The target was the arginine repressor from unclassified Gemmatimonadota.

Target sequence: MKAKRHAAILQLVRDHQIPNQERLRELLEKEGFEVTQATLSRDMRDLGLIKATADDGTHYYATQDDELLPAPQLAPLVPSLLLRSDSVGTFLVLRTPTGSASALAAALDHENWPEVIGSIAGDDTVLLICKNVPDRQKLARRIAELAGRGR

Starting minibinder sequence: HPPSALVVPLRVRKRGEVRHLPIRIRLPDDEADLIAEARRVVDEIVELLREVFGFDDPDVYAAFVEYMFSGPDDPEGRRAVELMVRLIREQ

This is the structural model for those sequences.
């Protein structure tokens, strides 16, 4: 299942310095996920994995983890990461896979939409904060349009 | 077995500013102690939402707790969340 495979990839990258895609595929196979290199390459792109450099000059895969990295583009992230949304008053609540909320929040912040005055991101939830209900309704429509486009 | 705690490491974003704000709820065995801890955490959450974003609405506070503290799958963690929501709404 794609969601479980994505979670496994993120866990392995967090727990190991993985120098190349074949090594990652081997580790995934030990976790019970058989994937082609083409499928794994698409998964890594969808997850926003980057190559980092260790002190000895070797490369390894890492996740985006702070504000110094370029914010990912919002449009492809929404269909990939949005599991569901709910509205409460002036809040729009977005659920994501574990570990993905901060990336989605960063992308939203980068869009600089005037309807959003701020956000709070946990591990799997983004709370988008609007000034009033009309702005939250506009925000919800924008998010829904992005979710529908990525089908 | 040591008592568990619910830890929610939040990233608060307000137009170009990012703050890391971990919120921790201890889960003591004693019911009176759990109520006191839940009250303390509710006060912290209300202060955050009121001070940073200007909210003054119990439904907003309850929604924050319900959605942002949904992580633990153990019954003690879920009971603490339910208690916090109840304390918010009894005001």
């Amino acid at each position: 299942m794609k969601a479980k495979r994505h979670a496994a990839i993120l866990q392995l990258v967090r727990d190991h310095q993985i120098p190349n895609q074949e090594r990652l595929r081997e580790l995934l196979e030990k976790e019970g996920f058989e994937v082609t290199q083409a499928t794994l390459s698409r998964d890594m792109r969808d997850l926003g994995l980057i190559k980092a450099t260790a002190d000895d000059g070797t490369h390894y895969y890492a996740t985006q983890d702070d504000e110094l990295l370029p914010a990912p583009q919002l449009a492809p992230l929404v269909p990939s990461l949005l599991l569901r949304s709910d509205s409460v008053g002036t809040f729009l609540v977005l659920r994501t896979p574990t570990g993905s909320a901060s990336a989605l929040a960063a992308a939203l912040d980068h869009e600089n939409w005037p309807e959003v005055i701020g956000s709070i991101a946990g591990d799997d939830t983004v709370l988008l904060i609007c000034k009033n209900v009309p702005d939250r309704q506009k925000l919800a429509r924008r998010i829904a349009e992005l979710a529908g486009r990525g089908r | 077995h040591p008592p568990s705690a619910l830890v929610v490491p939040l990233r608060v974003r307000k137009r170009g500013e990012v703050r890391h704000l971990p919120i921790r709820i201890r889960l003591p065995d004693d019911e009176a102690d759990l109520i006191a801890e839940a009250r303390r955490v509710v006060d912290e959450i209300v202060e955050l939402l009121r001070e940073v974003f200007g909210f003054d609405d119990p439904d907003v506070y309850a929604a924050f707790v319900e959605y942002m503290f949904s992580g633990p799958d153990d019954p003690e963690g879920r009971r603490a969340v339910e208690l916090m929501v109840r304390l918010i709404r009894e005001q």

All the structures here were computed, and every effect on binding is a prediction that no experiment has checked.

## Mutant 1: L49F, V60A

We begin with L49F and V60A, in the binder's first and second helices. L49 only grazed target I120, while V60 rested against target F91. The mutant was predicted to hold on more tightly than the starting design, and it became our reference, the design to beat. F49 packed against both F91 and I120, and A60 still reached F91. Perhaps the ring filled a hydrophobic gap, though neither mutation was tried alone.

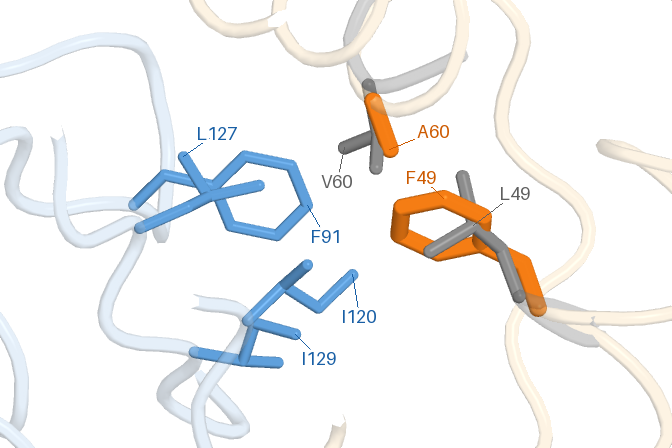
L49F and V60A near target F91, I120, L127 and I129, with old side chains gray, new ones orange and target residues blue. In every panel, a dashed line is a polar contact in that particular model; the text goes by what most predictions agree on, which may be fewer bonds.

## Mutant 2: R15L, R19A, L48Y, F53T

Next came R15L, R19A, L48Y and F53T. R15 hydrogen-bonded to target N112 and the V116 backbone, R19 had no lasting contact, L48 brushed target I120, and F53 covered target G118, I120 and I129. Predicted binding was far weaker, and the complex could not be modelled reliably. Losing the ring or the hydrogen bonds could have been responsible.

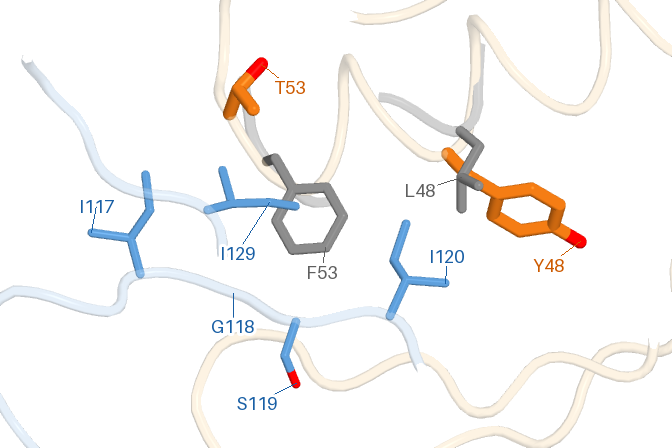
F53T and L48Y beside target I117, G118, I120 and I129.

## Mutant 3: M68S, S70L

M68S changed a second-helix methionine lying against target I120, A121 and T125, and S70L changed a loop residue skimming target R95. The computed interface was far worse than the reference's. Neither new residue kept a steady contact, and serine was probably too short and polar to replace methionine.

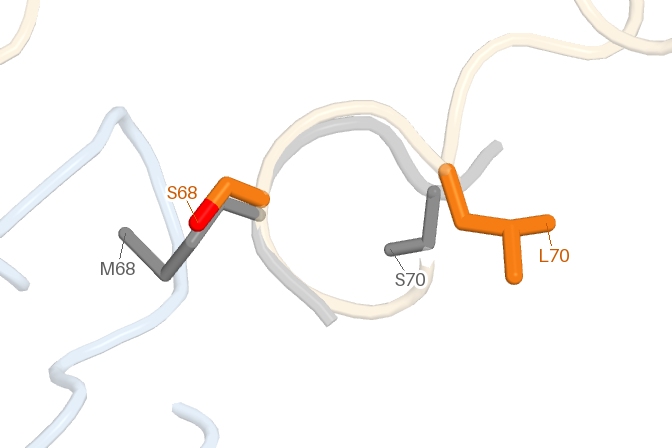
The binder around M68S and S70L.

## Mutant 4: V12I, R13S

Now to the binder's first strand, with V12I and R13S. V12 touched target I120. R13 hydrogen-bonded to target S102, leaned on A105 and A106, and paired backbones with S119. The predicted hold was about the same, so the reference stayed. In a shifted pose, I12 still met I120, and S13 kept the backbone pairing and hydrogen-bonded to target D109. Binder R11 took over A105 and A106 and formed a salt bridge with D109, which may have offset the loss.

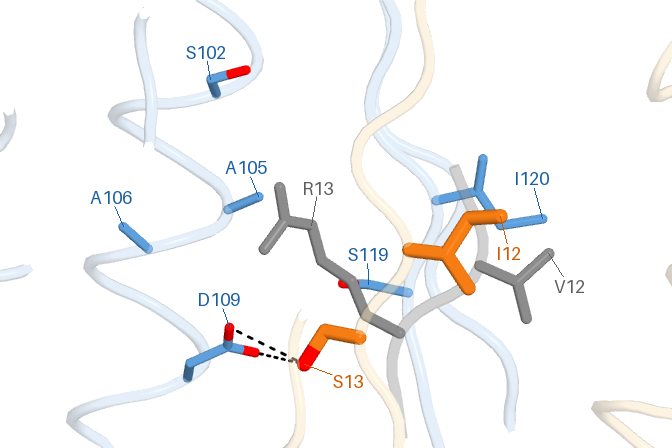
R13S and V12I facing target S102, A105, A106, D109, S119 and I120.

## Mutant 5: K14S, H20F, F64Q, M68F

This mutant combined K14S, H20F, F64Q and M68F. K14 grazed target I117 and G118, and H20 had no steady partner. F64 and M68 shared target I120, with F64 also on L127 and M68 on A121 and T125. The binder was predicted to hold far more loosely than the reference, with no dependable pose. Putting polar glutamine on a hydrophobic patch was one plausible cause.

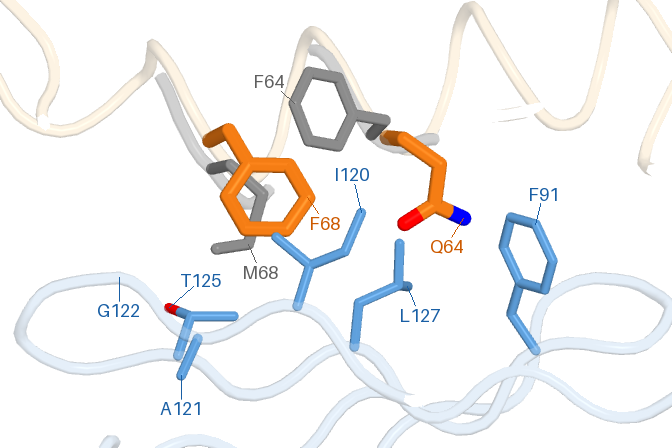
M68F and F64Q near target F91, I120, A121, T125 and L127.

## Mutant 6: L10M

L10M, by itself, replaced a first-strand leucine that sat against target I120. Modelled binding was weaker. Methionine still touched I120, and binder R11 even gained a salt bridge to target D65, so the contacts did not explain the drop. Possibly the branched, less flexible leucine fitted better.

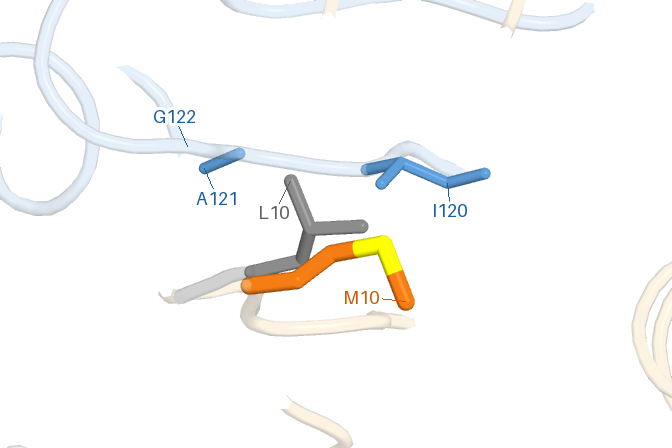
L10M beside target I120, A121 and G122.

## Mutant 7: L10F, K14E, V18A, F49H

Here we had L10F, K14E, V18A and F49H. L10 touched target I120, K14 brushed target I117 and G118, V18 made no lasting contact, and F49 spanned target F91 and I120. The predicted interface was far poorer than the reference's. With no reliable pose, we can only suspect crowding at position 10 or the more polar ring at 49.

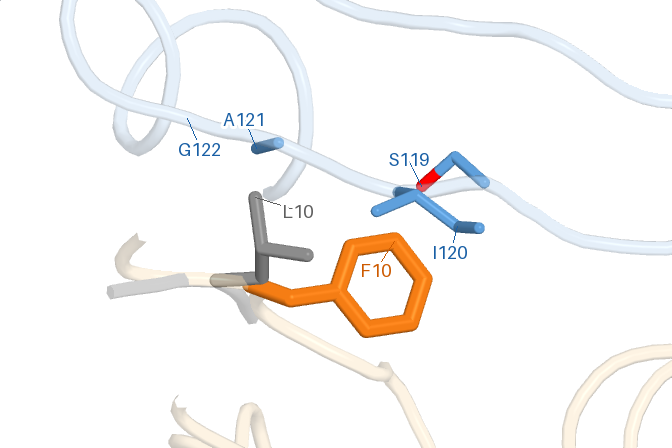
L10F near target S119, I120, A121 and G122.

## Mutant 8: L10M, R13Q

L10M returned alongside R13Q. Recall that L10 met target I120, and R13 met target S102, A105, A106 and S119. The predicted effect was a far looser hold. M10 stayed on I120, while Q13 kept the backbone bond and touched target D109. Binder R11 gained A106 and a salt bridge to D109, but binder M68 lost I120. Since L10M alone had cost less, glutamine probably added to the damage.

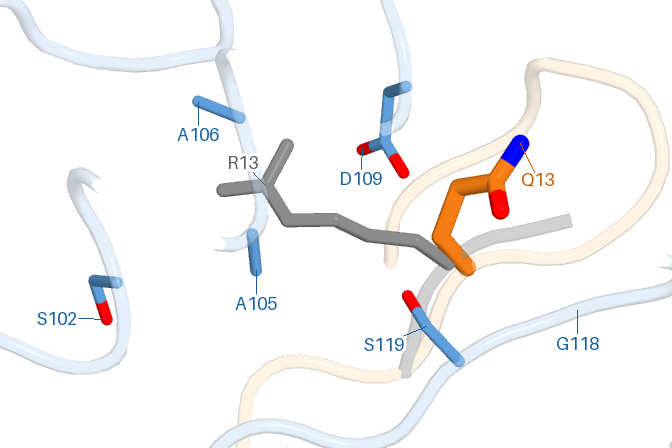
R13Q facing target S102, A105, A106, D109 and S119.

## Mutant 9: P9V

P9V altered a first-strand proline that only just reached target A121 and G122. The binder was expected to hold more loosely than the reference. Valine made the same faint contacts, which left the result unexplained, although proline's rigidity may have helped shape the strand.

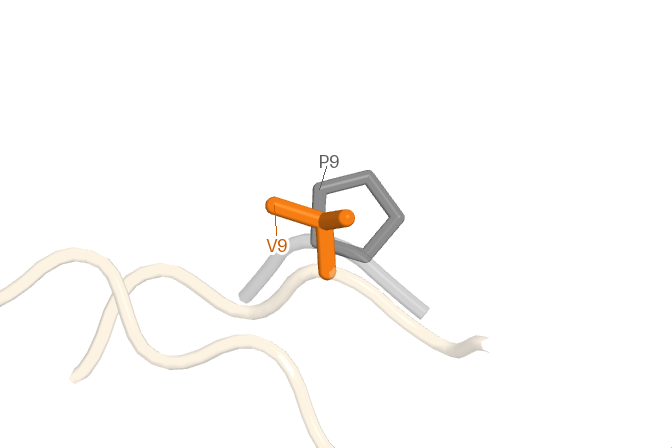
The binder around P9V.

## Mutant 10: K14L, H20Y, L48I, A63R

Then came K14L, H20Y, L48I and A63R. K14 skimmed target I117 and G118, H20 had no steady partner, L48 skimmed target I120, and A63 sat against target V88. Computed binding was far weaker. L14, Y20 and R63 behaved much like their predecessors, and I48 lost touch. The pose moved: binder F49 gained target L127, and binder R13 traded target A105 and A106 for a salt bridge to D109. Perhaps the bulky arginine at 63 forced a poorer fit.

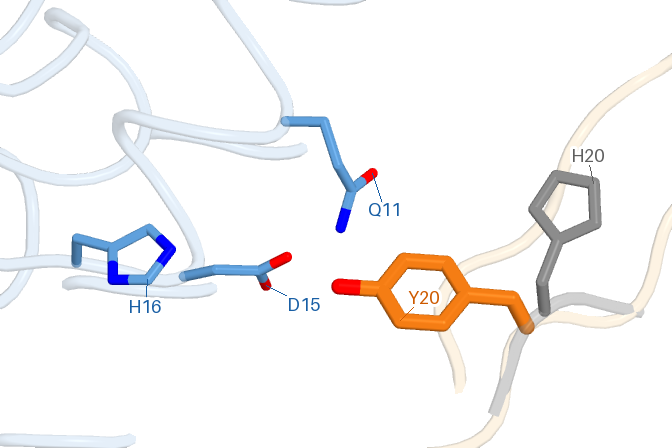
H20Y with target Q11, D15 and H16.

## Mutant 11: R19S

R19S changed a second-strand arginine with no persistent target contact. The modelled interface was worse than the reference's. Serine made no steady contact either, so the contacts gave no reason; altered charge or strand stability would be a guess.

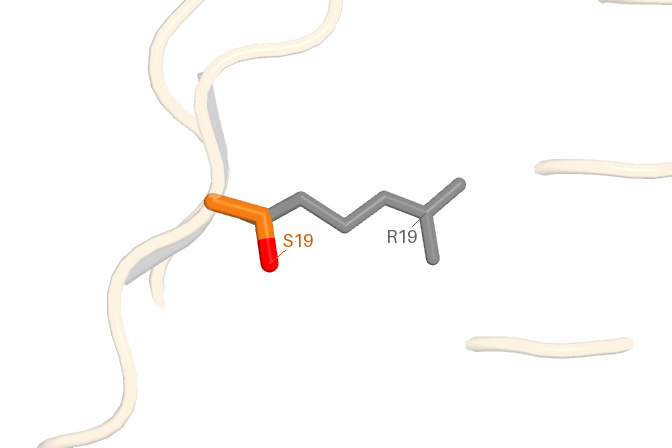
The binder around R19S.

## Mutant 12: R15W

R15W replaced the loop arginine that hydrogen-bonded to target N112 and the backbone of V116. The change loosened the predicted hold. Tryptophan found no stable partner, suggesting that this spot suited arginine's long reach and hydrogen-bond donors.

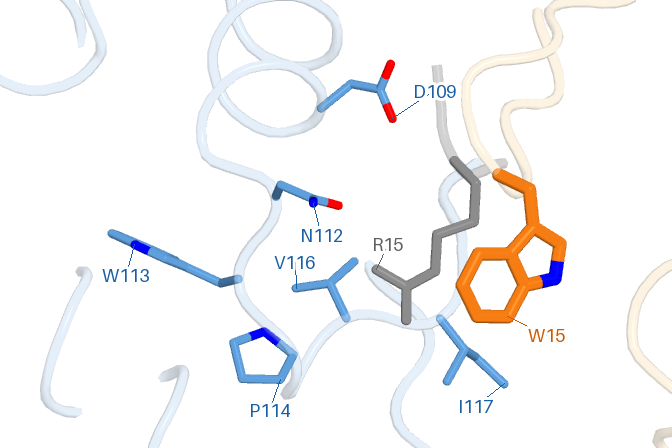
R15W near target D109, N112, W113 and V116.

## Mutant 13: A5I, M68L

Consider A5I with M68L. A5 had no lasting contact, while M68 lay on target I120, A121 and T125. The mutant was predicted to hold about as tightly as the reference, which was retained. I5 stayed uninvolved, and L68 touched I120, T125 and target L127. Another sizeable hydrophobic side chain apparently could do methionine's job.

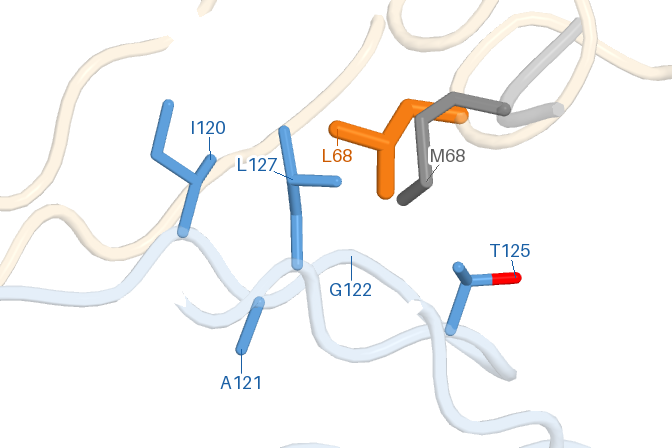
M68L beside target I120, A121, T125 and L127.

## Mutant 14: F55I

F55I changed a loop phenylalanine that packed against target F91 and I129. Predicted binding was stronger, and this mutant became the reference. Yet isoleucine only grazed those same residues, so added contact was not the explanation. The smaller side chain may have eased crowding.

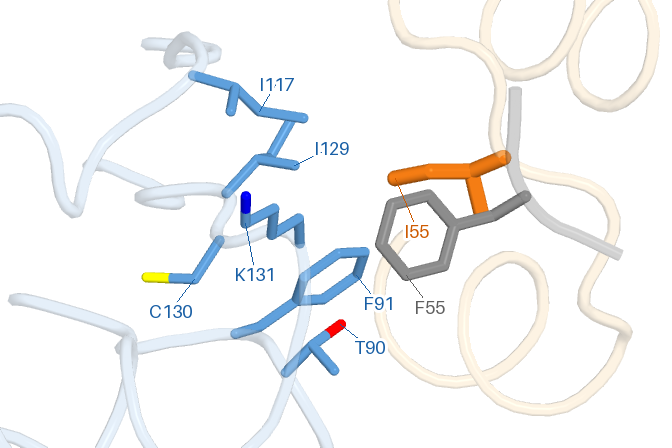
F55I near target T90, F91, I117 and I129.

## Mutant 15: R13S, H20Y, P22M, P28F

On that background came R13S, H20Y, P22M and P28F. R13 still engaged target S102, A105, A106 and S119, H20 now brushed target Q64, and neither proline had a steady contact. The computed interface was better than the reference's, and all four mutations were carried forward.

S13 kept the backbone pairing and hydrogen-bonded to target D109. Binder R11 lost its hydrogen bond to S102 but gained A106 and a salt bridge to D109. Y20 grazed target D65, while M22 and F28 found no partner. The D109 bonds may have helped, but they had brought no net gain in mutant 4, so we cannot credit R13S alone.

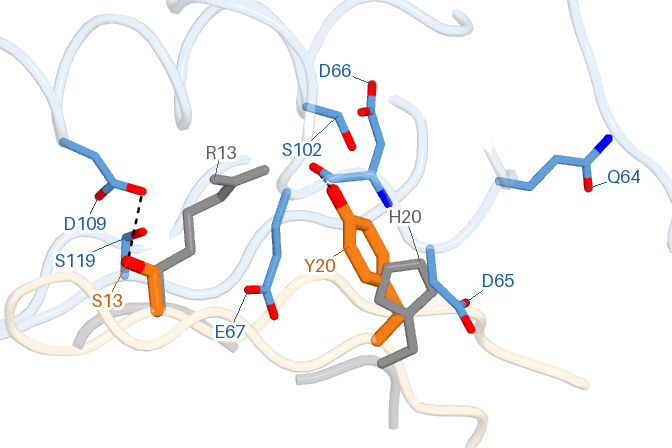
R13S and H20Y with target Q64, D65, S102, D109 and S119.

## Mutant 16: R11L, F53W, A60W, Y67I

Now take R11L, F53W, A60W and Y67I. Besides its salt bridge, R11 lay along target S102, A105 and A106 and paired backbones with A121. F53 covered target G118, I120 and I129, and A60 met target F91. Y67 hydrogen-bonded to target D86 and packed against it, V88 and V93. The effect was a far looser modelled hold.

L11 kept only S102 and the backbone bond, and I67 touched V93 and target L127. W53 added target I117, and W60 added target T90 and I129. The backbone of binder G16 bonded to target D109, while binder M68 lost A121. The extra bulk seemingly did not repay the lost polar bonds, and may itself have fitted poorly.

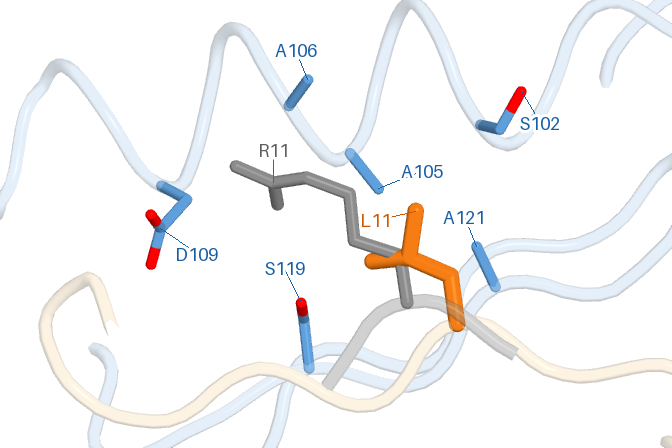
R11L facing target S102, A105, A106, D109 and A121.

## Mutant 17: M68F, S70G

M68F and S70G changed the methionine on target I120, A121 and T125 and the serine brushing target R95. The binder was predicted to hold about as tightly as the reference, so neither mutation was kept. F68 retained methionine's partners and added target G122 and L127, while G70 had no steady contact. Binder F64 lost L127 and binder A63 lost target F91, so gains and losses may have cancelled.

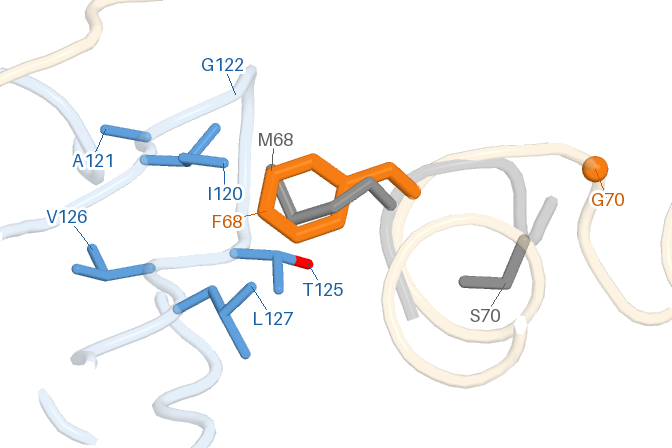
M68F and S70G near target I120, A121, G122, T125 and L127.

## What the predictions favored

The best design was mutant 15, carrying R13S, H20Y, P22M, P28F, L49F, F55I and V60A. It was predicted to bind far better than the start, with a confidently modelled interface.

Final sequence: HPPSALVVPLRVSKRGEVRYLMIRIRLFDDEADLIAEARRVVDEIVELFREVFGIDDPDAYAAFVEYMFSGPDDPEGRRAVELMVRLIREQ

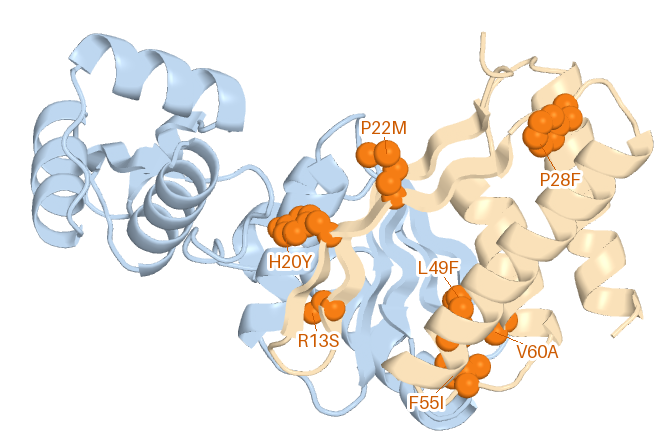
The final complex, with the target pale blue, the binder pale orange and side chains that differ from the start as orange spheres.

So what did this target want? The predictions favored hydrophobic cover around target I120, supplied by binder L10, V12, F49, F53, F64 and M68, with small alanines at 60 and 63 against target F91. Position 68 also accepted leucine or phenylalanine, and isoleucine beat phenylalanine at 55.

Around that patch, they favored a strand pairing binder positions 11 and 13 with the backbone of target A121 and S119. Arginine at 11 and serine at 13 served target D109, and tyrosine at 67 bonded to target D86.

They argued for keeping binder P9, L10, R15 and R19, where each lone substitution tried was worse. With less certainty, because the mutations came in groups, they also favored avoiding polar residues at 49, 53, 64 and 68, glutamine at 13, and a large charged side chain at 63.